# Fitting a minibinder to a cytochrome c domain

The binder covers a patch of a cytochrome c domain-containing protein from Bacteroidota. The patch consists of loops and part of a helix, and mixes oily side chains with lysines and arginines.

Target sequence: MKRQIILGALLMVACATAQKPEKTGKEIFENRCAKCHGKDGTKGLWGAINLKGSQITDSERLLTISNGRRLMPSWRKRLTENEIRRVAEYVKKLKS

The starting binder, 83 residues long: SEEDRFIREMARELKKRFERMYEERKDEDDPDYDKFLDIFFDALEELYNDNKDEVKRLPPRVMDRLRDEMAELKEEAKKQNPF

In silico complex, binder last:
């Protein structure tokens, strides 16, 4: 469809030159991550890591979200660096 | 083996459910990678719920193999669907 071609060309240019409105860490988590991890981080769908009990470092958390791991998708091309930091900070709050 | 048979059955069912859901939803909006992921993980959730008792009892080694197979199916499905 013509929309796919336009989307690819125009969005590549737009992403290079302009910033889109950024989402909160909570919004990103609930819309993107909670399907597998649950809203409280404990769902464990197909063995997804329990985020409440996780012992990873801040650096490991950021890298995992950015790069993905096996079944978990990479987010570095779908979220801004600020958005990744916001969701990582939100996930930290789930640890209690 | 029984483990191999279960893994093949889960992989077959995942692919079947994904294809059904993808066909149902591909004409609603323009396809993109986020929509692909939503559909793929919806299929994973449906399959998990239908097999929850067996999946919860899997040895970690078998779960790892199954997750690897599902990750390969995700990448295969991604390649077959232009974005």
């Amino acid at each position: 469809m013509k929309r796919q071609i336009i989307l690819g060309a125009l969005l590549m240019v737009a992403c290079a030159t302009a910033q889109k409105p950024e989402k909160t860490g909570k919004e990103i988590f609930e819309n993107r991550c909670a399907k597998c991890h649950g809203k409280d981080g404990t769902k464990g769908l197909w063995g997804a890591i329990n985020l409440k009990g996780s012992q990873i470092t801040d650096s490991e958390r950021l890298l995992t979200i950015s790069n993905g791991r096996r079944l978990m998708p990479s987010w570095r091309k779908r979220l801004t660096e600020n958005e990744i930091r916001r969701v990582a900070e939100y996930v930290k709050k789930l640890k209690s | 083996s029984e483990e191999d048979r279960f893994i093949r059955e889960m992989a077959r069912e995942l692919k079947k459910r994904f294809e059904r859901m993808y066909e149902e939803r591909k004409d609603e909006d323009d396809p993109d990678y986020d929509k692909f992921l939503d559909i793929f993980f919806d299929a994973l959730e449906e399959l998990y719920n239908d097999n929850k008792d067996e999946v919860k009892r899997l040895p970690p080694r078998v779960m790892d193999r199954l997750r690897d197979e599902m990750a390969e199916l995700k990448e295969e499905a991604k390649k077959q669907n232009p974005f």

Every structure and effect on binding here is computed by a model, not measured. The binder's second and third helices face the target, and each variant is compared with the parent sequence, the best design so far.

## 1. A71G and K74T

Q: The binder's Ala71 and Lys74 rest against the target's Arg70 and Leu71, respectively. How do A71G and K74T alter recognition?

A: Predicted recognition is essentially unchanged. Gly71 only grazes the target and Thr74 has no lasting contact, so the original contacts seem dispensable.

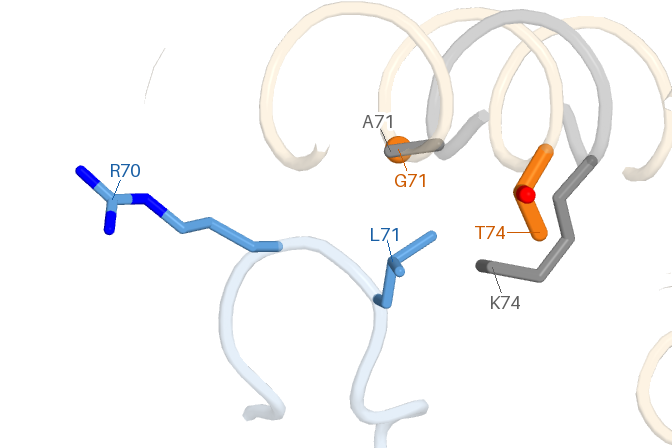
A71G and K74T near the target's Arg70 and Leu71, with old side chains gray, new ones orange and target residues blue. Only one of the repeated predictions is pictured each time, with dashes for its possible hydrogen bonds; the text counts only contacts that most of the models share.

## 2. P31G and L44F

Q: The binder's loop residue Pro31 has no lasting target contact. Its Leu44 nestles against the target's Trp46 and Leu71, with a backbone hydrogen bond to Trp46. Is the P31G, L44F variant an improvement?

A: No, it is a predicted step backward, with no reliable placement on the target. Phenylalanine may crowd the site, though glycine could also loosen the loop.

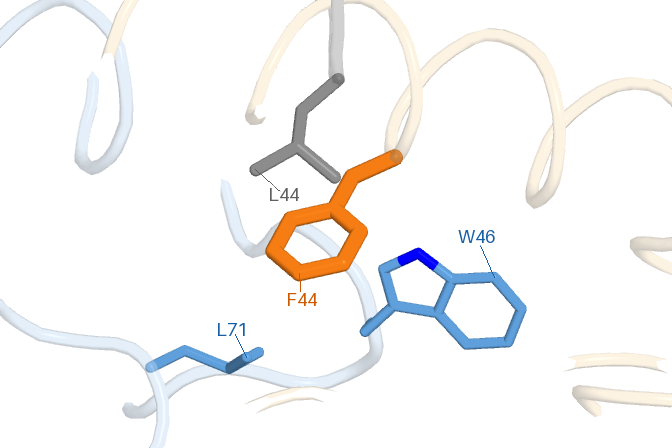
L44F beside the target's Trp46 and Leu71.

## 3. L66W and K74R

Q: The binder's Leu66 touches the target's Trp46, and its Lys74 touches Leu71. Do L66W and K74R make it stickier?

A: No, it is modelled as about equally sticky. Trp66 keeps the contact, and Arg74 hydrogen-bonds to the target backbone at Arg70 and Leu71. The contacts don't explain why no gain follows.

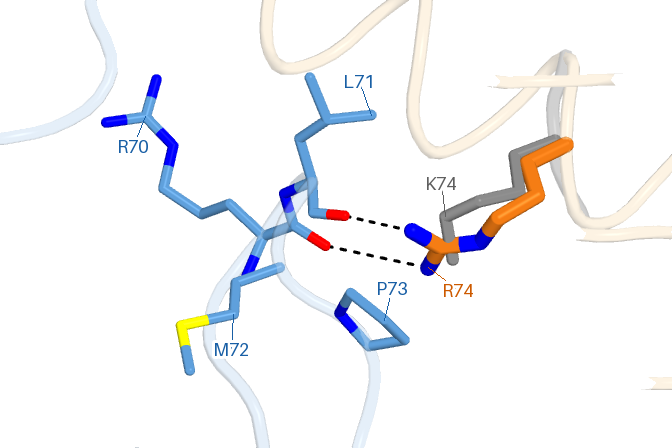
K74R with the target's Arg70, Leu71, Met72 and Pro73.

## 4. F41W and R67V

Q: The binder's Phe41 lies against the target's Lys35, Cys36 and Pro73. Its Arg67 hydrogen-bonds to the target's Trp46 backbone, near the like-charged Arg70. Do F41W and R67V help binding?

A: No, predicted binding stays about the same. Trp41 additionally reaches the target's Leu71, and Val67 leans on Arg70 and Leu71. Added packing and reduced repulsion may offset the lost hydrogen bond.

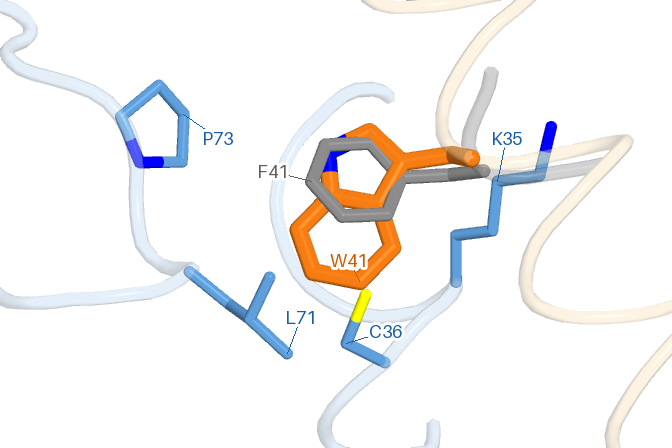
F41W with the target's Lys35, Cys36, Leu71 and Pro73.

## 5. Y48W and D64K

Q: The binder's Tyr48 covers the target's Leu45 and Trp46, while its Asp64 forms a salt bridge and backbone hydrogen bond with Arg70. What effect should Y48W and D64K have?

A: They are expected to diminish binding, and the model cannot settle on a complex. Lysine may repel the target's Arg70, or tryptophan may be too bulky.

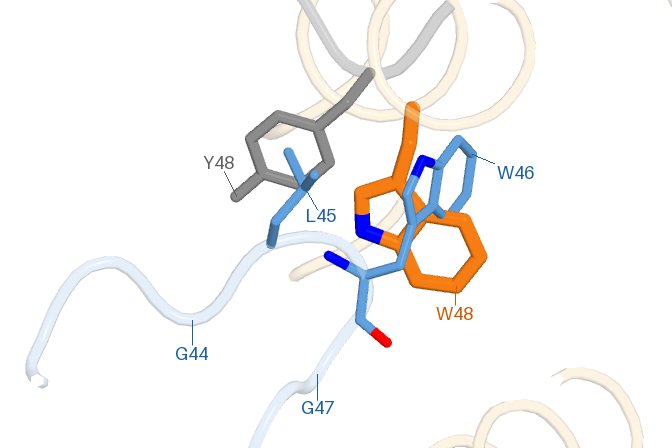
Y48W, overlaid on the parent's pose, beside the target's Gly44, Leu45, Trp46 and Gly47.

## 6. P31D and K74F

Q: The binder's Pro31 sits clear of the target, and its Lys74 meets the target's Leu71. How do P31D and K74F alter recognition?

A: Computed recognition is much the same. Neither new residue holds a contact, so an aromatic ring apparently finds little to grip here.

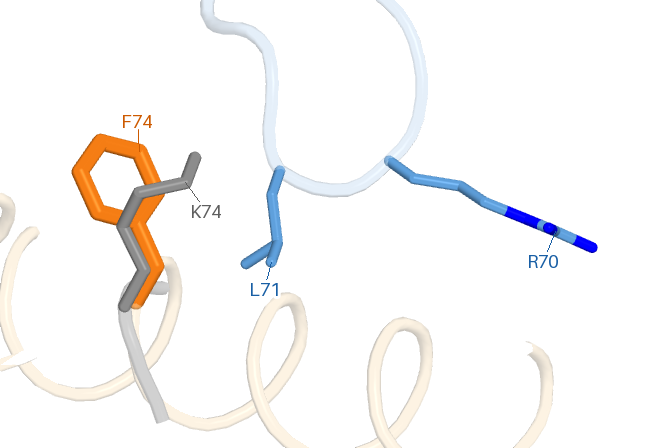
K74F near the target's Arg70 and Leu71.

## 7. M70Y

Q: The binder's Met70 sits against the target's Trp46 and Leu71. Is M70Y an improvement?

A: No, it is predicted to be on par. Tyrosine keeps both partners, suggesting there is room for a ring.

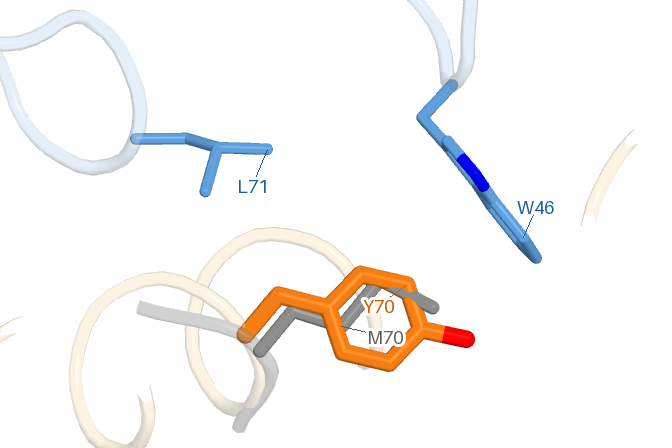
M70Y beside the target's Trp46 and Leu71.

## 8. L44E and E45M

Q: The binder's Leu44 contacts the target's Trp46 and Leu71. Its Glu45 pairs with the target's Lys43 and touches Leu45. Do L44E and E45M make it stickier?

A: No, it is modelled as less sticky, without a dependable binding mode. Putting a charge among oily groups and removing a salt bridge could each be costly.

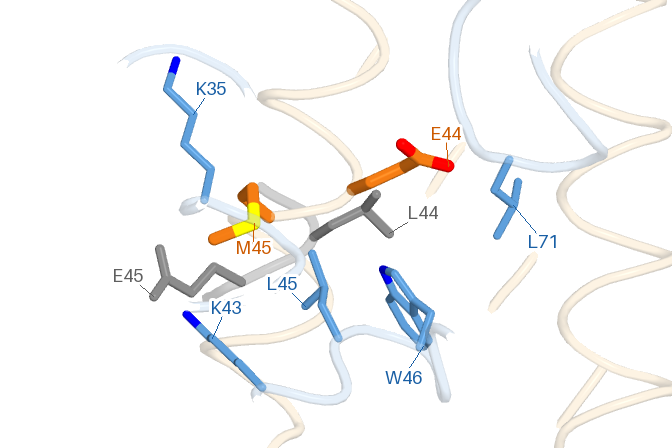
L44E and E45M with the target's Lys35, Lys43, Leu45, Trp46 and Leu71.

## 9. Y48Q

Q: The binder's Tyr48 lies over the target's Leu45 and Trp46. Does Y48Q help binding?

A: No, predicted binding holds about level. Glutamine keeps both contacts and hydrogen-bonds to the target's Trp46 backbone, so the ring appears unnecessary.

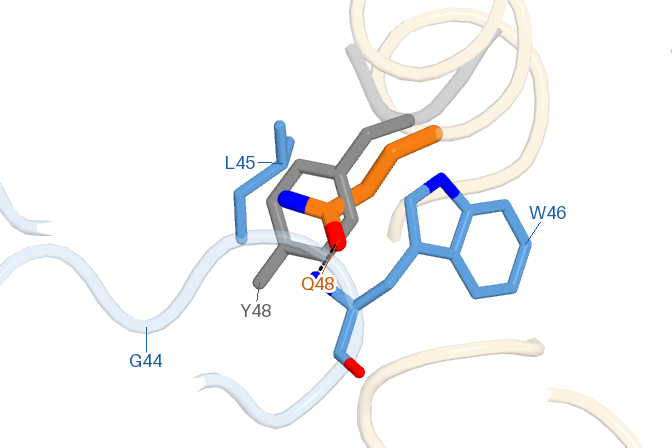
Y48Q beside the target's Gly44, Leu45 and Trp46.

## 10. L44Y and L47D

Q: The binder's Leu44 and Leu47 both flank the target's Trp46, with Leu44 also reaching Leu71. What should L44Y and L47D do?

A: They are expected to weaken binding, leaving the docking uncertain. Every variant replacing Leu44 has fared worse, suggesting a snug hydrophobic fit, although each carries another edit.

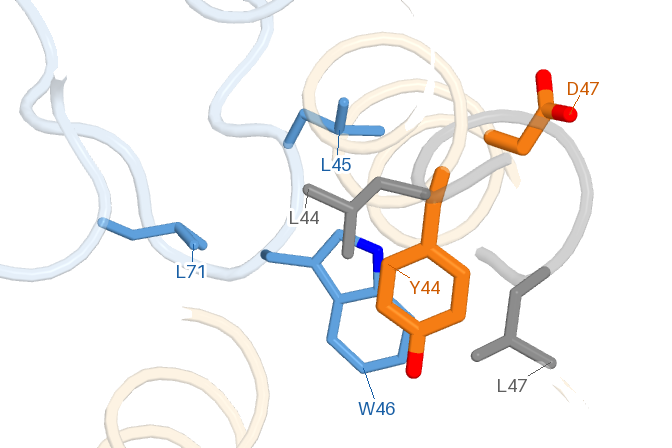
L44Y and L47D, overlaid on the parent's pose, with the target's Leu45, Trp46 and Leu71.

## 11. P31S and D64G

Q: The binder's Pro31 makes no regular contact, while its Asp64 pairs with the target's Arg70. How do P31S and D64G alter recognition?

A: Predicted recognition hardly shifts. Neither new residue engages the target, so this salt bridge looks expendable. Position 31 again tolerates change, casting further suspicion on L44F in variant 2.

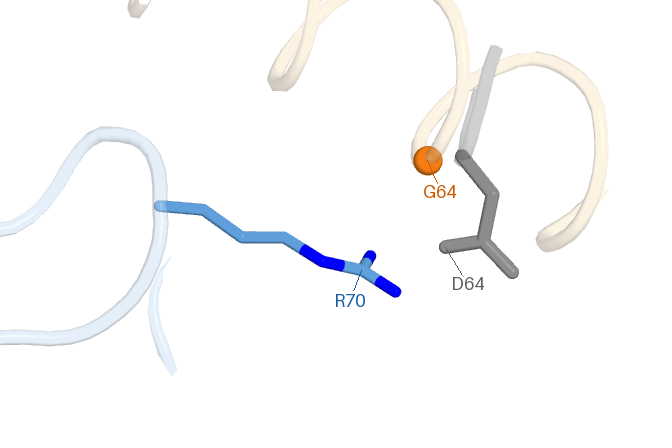
D64G near the target's Arg70.

## 12. Y33Q and L47A

Q: The binder's Tyr33 leans on the target's Arg78, and its Leu47 on Trp46. Is the Y33Q, L47A variant an improvement?

A: No, it is computed to be on par. Both replacements merely brush their partners, suggesting that neither original side chain is essential.

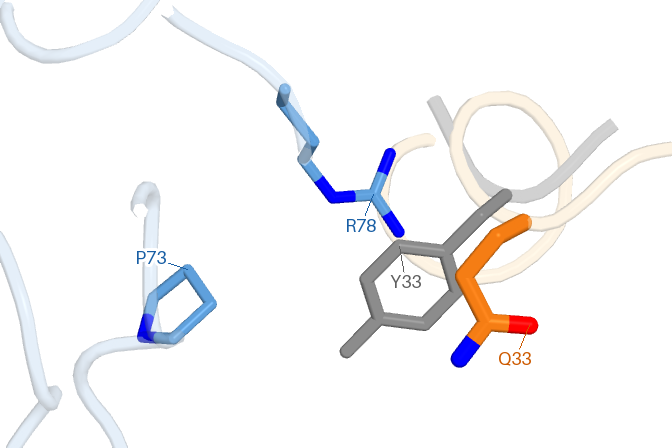
Y33Q with the target's Pro73 and Arg78.

## 13. R67Q and M70F

Q: The binder's Arg67 bonds to the target's Trp46 backbone near Arg70, and its Met70 touches Trp46 and Leu71. Do R67Q and M70F make it stickier?

A: Yes, it is predicted to be stickier, and both edits enter the parent sequence. Gln67 hydrogen-bonds to the target backbone at Trp46 and Gly47, while Phe70 keeps methionine's partners. Losing charge repulsion while retaining hydrogen bonding may help, as may the rigid ring; their contributions cannot be separated.

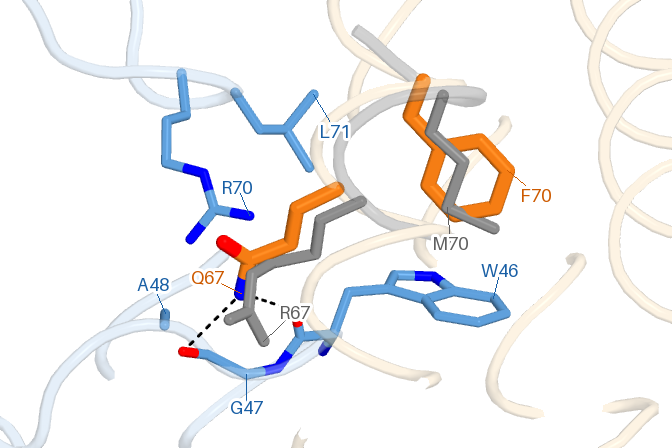
R67Q and M70F with the target's Trp46, Gly47, Ala48, Arg70 and Leu71.

## 14. Y48N and D64L

Q: The binder's Tyr48 contacts the target's Leu45 and Trp46. Its Asp64 now lies against Arg70 as well as bonding to it. Do Y48N and D64L help binding?

A: Yes, predicted binding goes up, and both are carried forward. Asn48 retains tyrosine's partners. Leu64 loses the salt bridge but keeps the packing and backbone bond. Leucine may suit arginine's hydrocarbon stem, but several contacts elsewhere fade and the gain has no clear explanation.

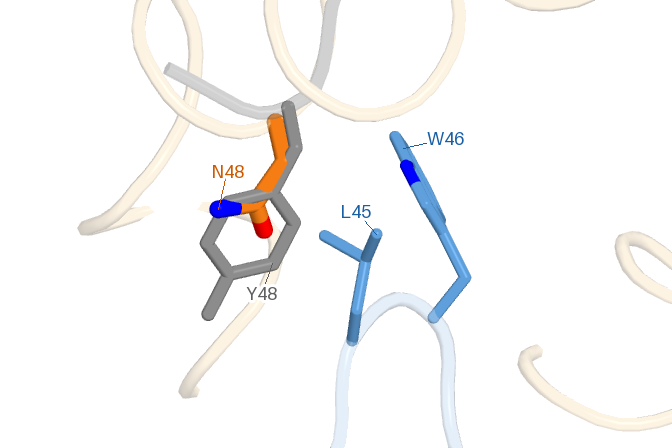
Y48N beside the target's Leu45 and Trp46.

## 15. K74R

Q: In this parent sequence, the binder's Lys74 only skims the target's Leu71. What effect should K74R have?

A: It is expected to enhance binding greatly, and it is kept. Arg74 hydrogen-bonds to the target's Leu71 backbone and lies against Pro73, probably helped by its long reach and flat tip. The same edit brought no gain in variant 3, so either L66W masked it or it depends on the edits adopted since.

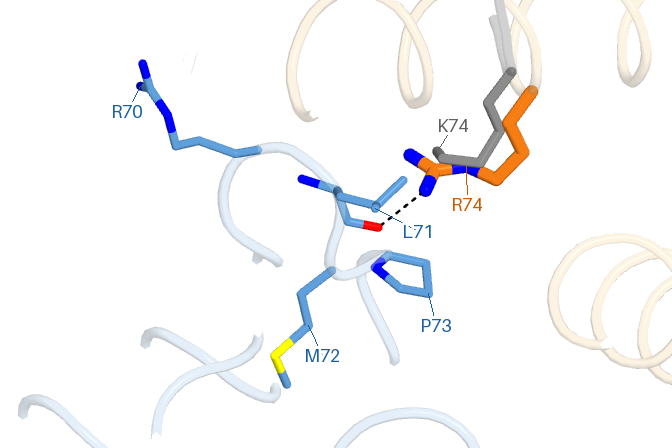
K74R with the target's Arg70, Leu71, Met72 and Pro73.

## 16. L64D and F70R

Q: The binder's Leu64 rests on the target's Arg70, and its Phe70 on Trp46 and Leu71. How do L64D and F70R alter recognition?

A: Predicted recognition worsens sharply, and no trustworthy arrangement emerges. Earlier parents accommodated Asp64, so the likelier cause is F70R, which puts a positive charge into an oily site near the target's Arg70.

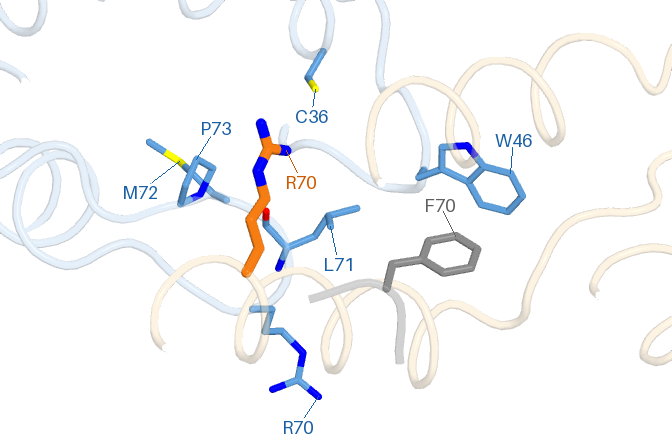
F70R, overlaid on the parent's pose, with the target's Cys36, Trp46, Arg70, Leu71, Met72 and Pro73.

## What this target wants

The best design is variant 15, carrying Y48N, D64L, R67Q, M70F and K74R. It has a confidently modelled interface and is predicted to bind far better than the start.

Final sequence: SEEDRFIREMARELKKRFERMYEERKDEDDPDYDKFLDIFFDALEELNNDNKDEVKRLPPRVMLRLQDEFAELREEAKKQNPF

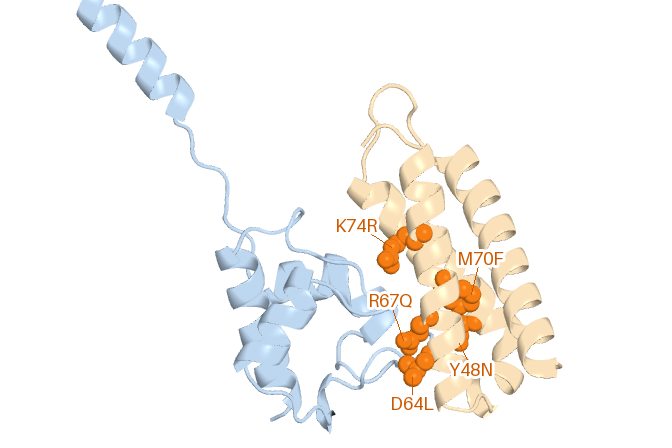
The final complex, with the target pale blue, the binder pale orange and changed side chains as orange spheres.

The predictions favor a hydrophobic cradle for the target's Trp46 and Leu71, with leucine at binder position 44 and an uncharged, bulky residue such as phenylalanine at 70. The binder's Leu37 and Phe41 extend the packing to the target's Pro73.

Around this core, they favor hydrogen bonds to the target's loop backbone from glutamine at 67 and, in this design, arginine at 74. Asparagine at 48 and leucine at 64 work well together. The binder's Asp34, Asp42, Glu45 and Asp68 form salt bridges with the target's lysines and arginines, though none was tested alone.

The changes to avoid, all inferred from paired edits, are aromatic or charged replacements for Leu44, charge at binder positions 47 or 70, and lysine at 64 combined with tryptophan at 48.